Target, acyl-coenzyme A thioesterase PaaI: MNERLDLASRCAQALFERDPASQGMGMRLLAAGPGSARVGMSVRQDMLQGHGTCHGGYLFALADSAFAFACNSHNEATVALGCSIDYVAPAQLGDTLTATCSELSRSGRTGNYAVRIENQQGQLIALFHGKSYKVRGTVLPEEPLA

Starting design, a 74-residue minibinder: SVDTSGVDWNSIDDLKALNERIGAEIDRLQAELRAAEAAGDYKLASRIEDRIMDLYELATKTIMQKHKLKKAQQ

The site on the target spans a helix face (N2, L5, D6, S9, R10, Q13), strand residues (L29 to G33, S36 to R38, T100 to S102) and the loop residues M1 and P34. The binder meets it mainly through helix 2, with help from helix 1.

All structures here are modeled, and every statement about binding is a prediction drawn from those models, not a measurement. Each candidate is made from the best design so far, called the template, and compared with it.

## Candidate 1

Problem: What does N19→E, in binder helix 1, do?

Solution: It is predicted to strengthen binding. N19 only grazes target N2, and E19 puts a negative charge near target D6, so the local contacts do not explain the gain. The benefit may lie in helix 2, where binder T60 gains a hydrogen bond to target S9, M64 packs against that serine, and K66 forms a salt bridge with target D6. This becomes the template.

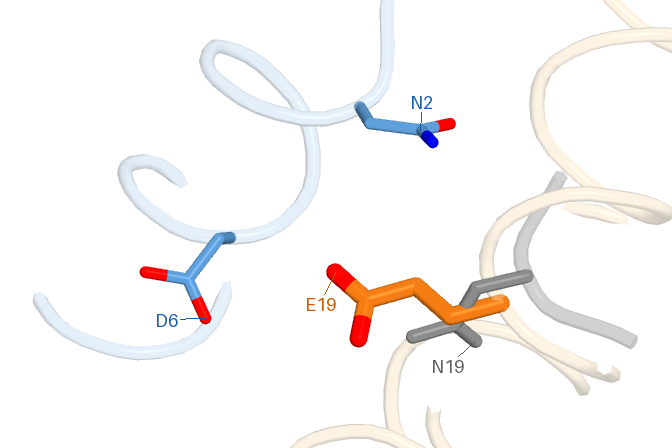
N19→E beside target N2 and D6, with the old side chain gray, the new one orange and target residues blue. Dashes in these pictures mark polar contacts in a single prediction; the discussion ignores those that don't recur across predictions.

## Candidate 2

Problem: How does E19→H/Y56→V/K66→Y, spanning both helices, fare?

Solution: It is strongly disfavored by the calculation. H19 exchanges a like-charge pairing for contact with target N2 and L5. However, binder Y56 covers target L5, A32, G33, P34 and S36, whereas the small valine reaches only A32. Y66 loses the salt bridge to target D6, and binder T60 and I63 lose contacts with the target helix. Several losses could contribute, and the template stays.

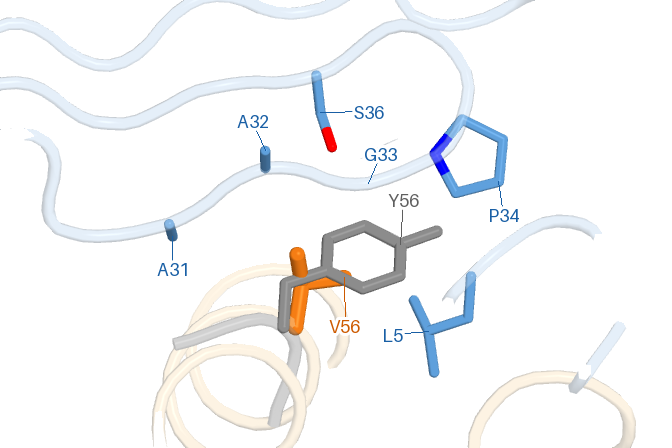
Y56→V with target L5, A32, G33, P34 and S36.

## Candidate 3

Problem: What follows from M53→W/H67→E in helix 2?

Solution: The pair is predicted to stabilize the complex. Binder M53 touches target A37, R38 and T100; the broad tryptophan ring keeps these and adds A31, S36 and C101. E67 still rests against target R10 but replaces histidine's hydrogen bond to target D6 with a like-charge pairing, and binder D54 loses its salt bridge to target R38. Wider coverage of the strands plausibly outweighs such costs, though neither mutation is tested alone. Both carry forward.

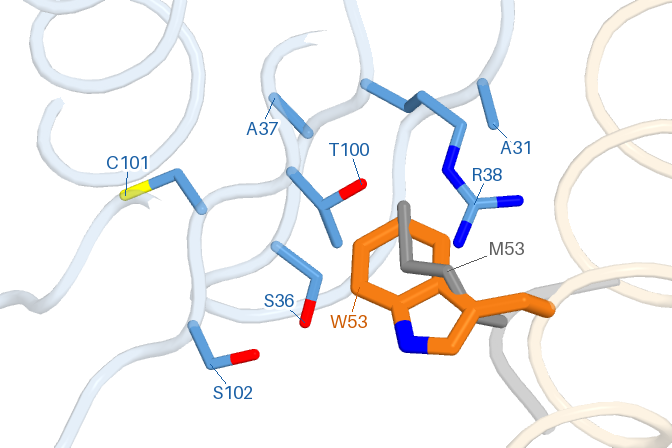
M53→W with target A31, S36 to R38 and T100 to S102.

## Candidate 4

Problem: What happens with E19→M/A59→S/I63→V, all facing the target helix?

Solution: The combination is computed to be favorable. M19 removes a negative charge beside target D6 and lies against both L5 and D6. The smaller S59 and V63 give up packing with target L5, while binder T60 regains its hydrogen bond to target S9. Relief of repulsion is a reasonable explanation, but the credit cannot be divided. All three enter the template.

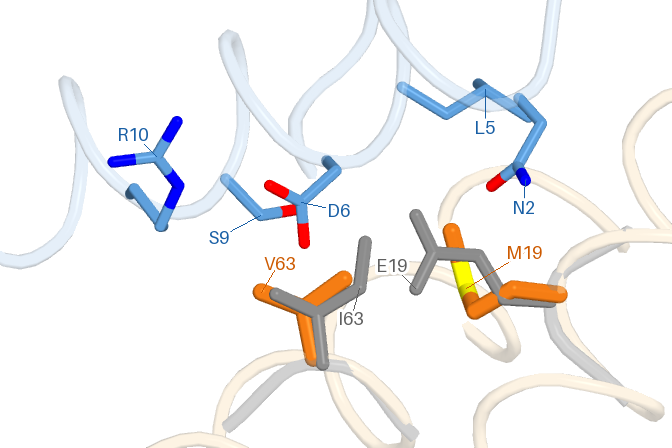
I63→V and E19→M with target N2, L5, D6, S9 and R10.

## Candidate 5

Problem: Does the charge reversal E20→R in helix 1 matter?

Solution: Predicted binding is essentially unchanged. Either side chain merely brushes target N2, so its charge probably has little to act on. The template keeps E20.

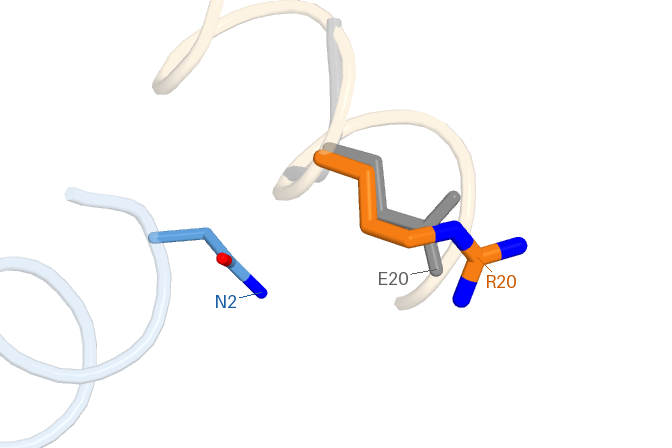
E20→R with target N2.

## Candidate 6

Problem: What does the shorter side chain of Q30→S do in helix 1?

Solution: The calculation is indifferent. Binder Q30 hardly reaches target M1, and serine makes no lasting contact, suggesting there is little to lose. The template is unchanged.

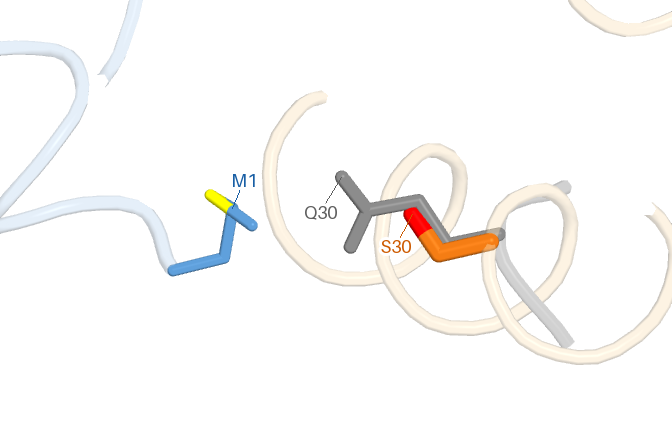
Q30→S with target M1.

## Candidate 7

Problem: How does E20→D/W53→D/M64→R, with charged residues on both helices, compare?

Solution: It is predicted to destabilize the complex greatly. Polar contacts multiply: D20 hydrogen-bonds to the target backbone at M1 and N2, D53 forms a salt bridge with target R38, and R64 replaces packing against target Q13 and L29 with hydrogen bonds. Yet most of tryptophan's footprint on the strands disappears. Polar groups must shed water to pair up, so these bonds may not repay the lost packing. None of the mutations is kept.

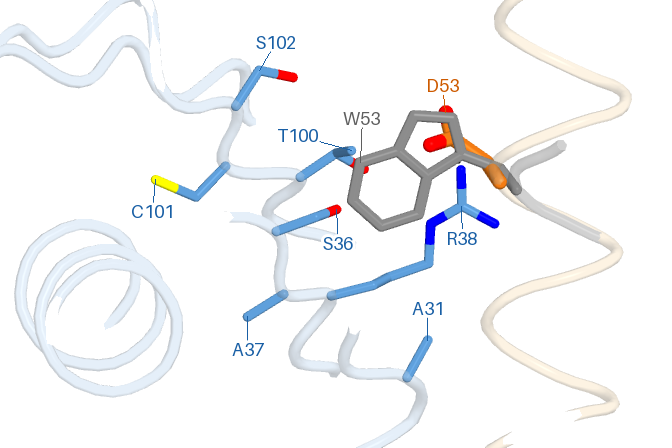
W53→D with target A31, S36 to R38 and T100 to S102.

## Candidate 8

Problem: What comes of E57→F/S59→F/T60→N in helix 2?

Solution: The calculation disfavors it. F59 gains contact with target N2, L5 and D6, and N60 preserves threonine's hydrogen bonds, but F57 loses the salt bridge to target R38. Binder M19, I26 and Y56 also lose contact with target L5, M1 and S36, respectively, perhaps because added bulk shifts the fit. The template stands.

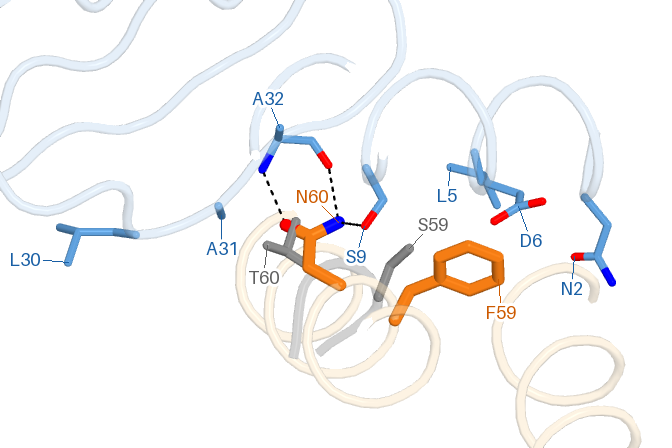
T60→N and S59→F with target N2, L5, D6, S9 and L30 to A32.

## Candidate 9

Problem: What is the effect of Q30→F/E57→K, one mutation in each helix?

Solution: The pair is computed to be roughly neutral. F30 settles against target M1, while K57 gives up the salt bridge to target R38. Either the effects cancel or neither matters much. The pair is not adopted.

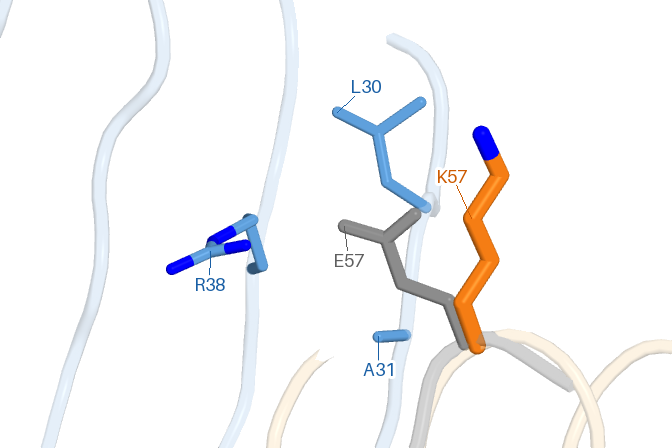
E57→K with target L30, A31 and R38.

## Candidate 10

Problem: How does the interface respond to E57→Q/T60→I in helix 2?

Solution: These mutations are predicted to weaken binding. Q57 lacks the charge for a salt bridge with target R38. I60 touches target S9 and L29 but has no hydroxyl, and the hydrogen bonds to target S9 and the A32 backbone vanish. Either loss could be responsible, and the template stays.

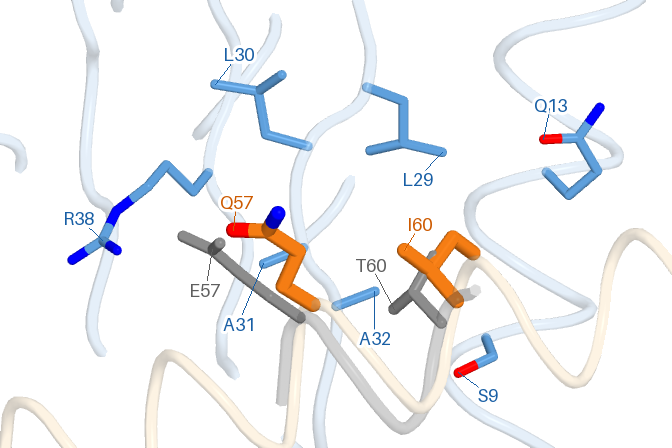
T60→I and E57→Q with target S9, L29, A31, A32 and R38.

## Candidate 11

Problem: What do the nonpolar replacements M19→L/E57→I/E67→A do across the two helices?

Solution: Computed stability stays about level. L19 keeps methionine's contacts with target L5 and D6 and adds N2. I57 still touches target A31 but has no salt bridge, while A67 sheds both the like charge near target D6 and the contact with R10. Gains and losses may balance, and the template is retained.

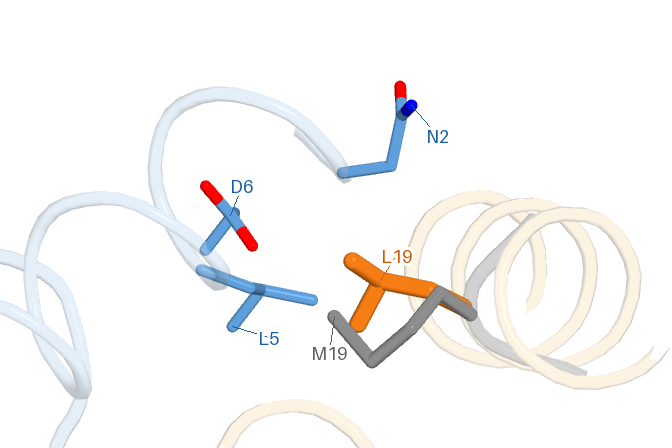
M19→L with target N2, L5 and D6.

## Candidate 12

Problem: What does K66→Y in helix 2 do by itself?

Solution: It is predicted to weaken binding sharply. Lysine pairs with target D6, whereas tyrosine finds no stable partner, and binder M19 also loses its packing with target L5 and D6. A new salt bridge from binder E67 to target R10 does not compensate. K66 appears to anchor this region, which may partly explain candidate 2, and it stays.

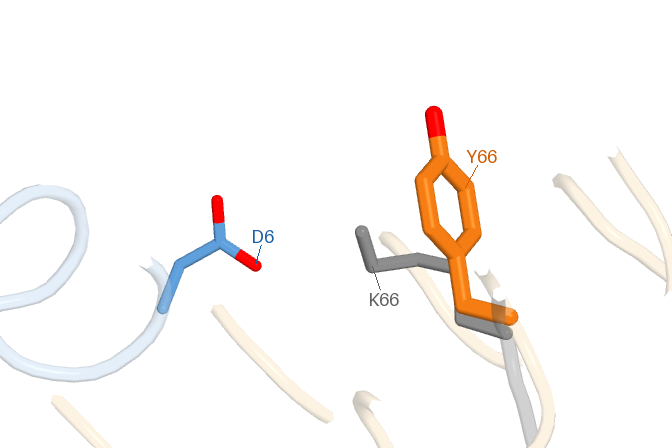
K66→Y with target D6.

## Candidate 13

Problem: How does W53→Y/E57→L, opposite the target strands, fare?

Solution: It is computed to be unfavorable. Y53 hydrogen-bonds to target S102 and the C101 backbone, but its smaller ring no longer covers A31 and A37. L57 touches target L30 in place of A31 and R38. As in candidate 7, polar bonds seem a poor exchange for tryptophan's breadth, although position 53 does not change alone. The template holds.

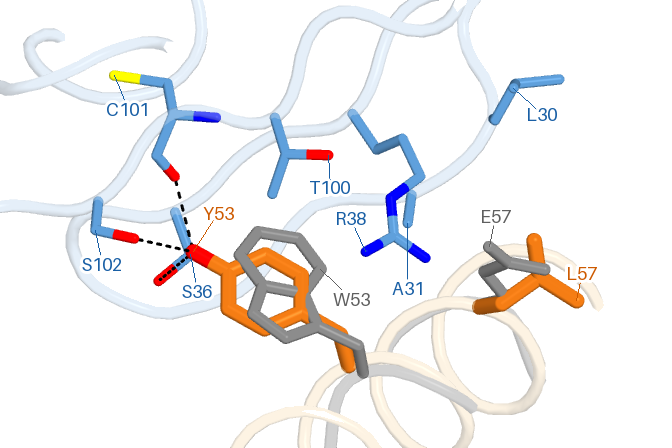
W53→Y and E57→L with target L30, A31, S36, R38 and T100 to S102.

## Candidate 14

Problem: Does the aromatic ring of M64→F in helix 2 make a difference?

Solution: The calculation shows no clear preference. Phenylalanine keeps methionine's contacts with target Q13 and L29 and adds S9, while binder T60 loses packing against that serine. Either hydrophobic side chain seems to serve, and M64 remains.

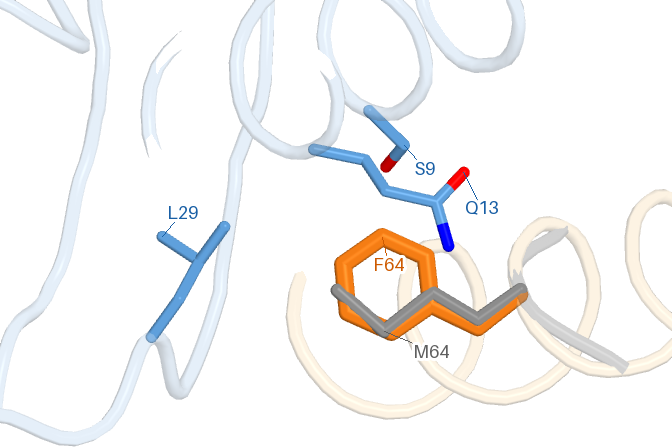
M64→F with target S9, Q13 and L29.

## Candidate 15

Problem: What happens with E57→Q alone?

Solution: Predicted binding hardly moves. The salt bridge to target R38 disappears and Q57 only skims target L30 and A31, so that bridge appears dispensable. Candidate 10 differs from this one only by T60→I, which points to losing the threonine as the cost there. The template keeps E57.

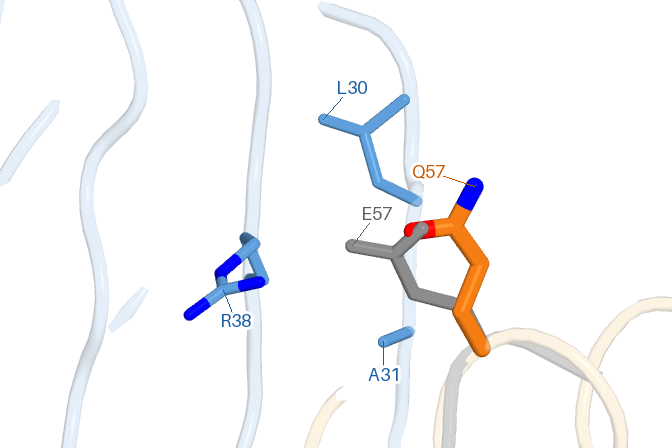
E57→Q with target L30, A31 and R38.

## Candidate 16

Problem: What does adding a side chain to helix 1 with G23→I do?

Solution: It is predicted to destabilize the complex. Binder G23 makes only glancing contact with target M1, N2 and L5, while isoleucine rests against M1 and N2. Added contact does not explain the decline, though a branched side chain might crowd a close approach. G23 stays.

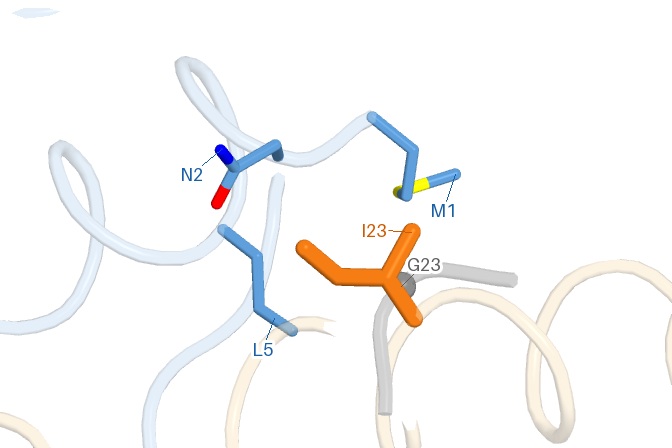
G23→I with target M1, N2 and L5.

## The design and its lessons

Candidate 4 is the best overall and is predicted to bind far more strongly than the start. It carries N19→M/M53→W/A59→S/I63→V/H67→E.

Final sequence: SVDTSGVDWNSIDDLKALMERIGAEIDRLQAELRAAEAAGDYKLASRIEDRIWDLYELSTKTVMQKEKLKKAQQ

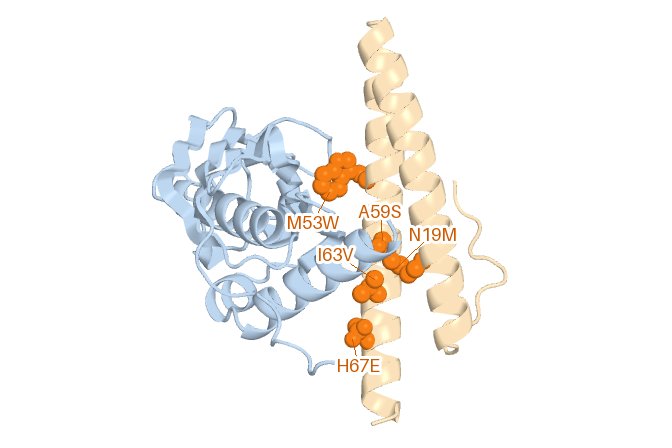
The final complex, with the target pale blue, the binder pale orange and side chains that differ from the start as orange spheres.

The predictions favor broad aromatic residues over the target strands and adjoining loop, namely binder W53 and Y56, though the evidence for both comes from combined mutations. They also favor threonine at binder position 60, bonded to target S9 and the A32 backbone, and a positive lysine at 66, paired with target D6. Hydrophobic binder residues complete the modeled interface: methionine or leucine at 19, I26, V63, and methionine or phenylalanine at 64.

Binder positions 20, 30 and 57 tolerate some variety, so not every salt bridge deserves equal weight. The predictions argue against bulk at 23 and possibly 59, against removing the T60 hydroxyl or the K66 charge, and against trading wide packing at 53 for polar bonds.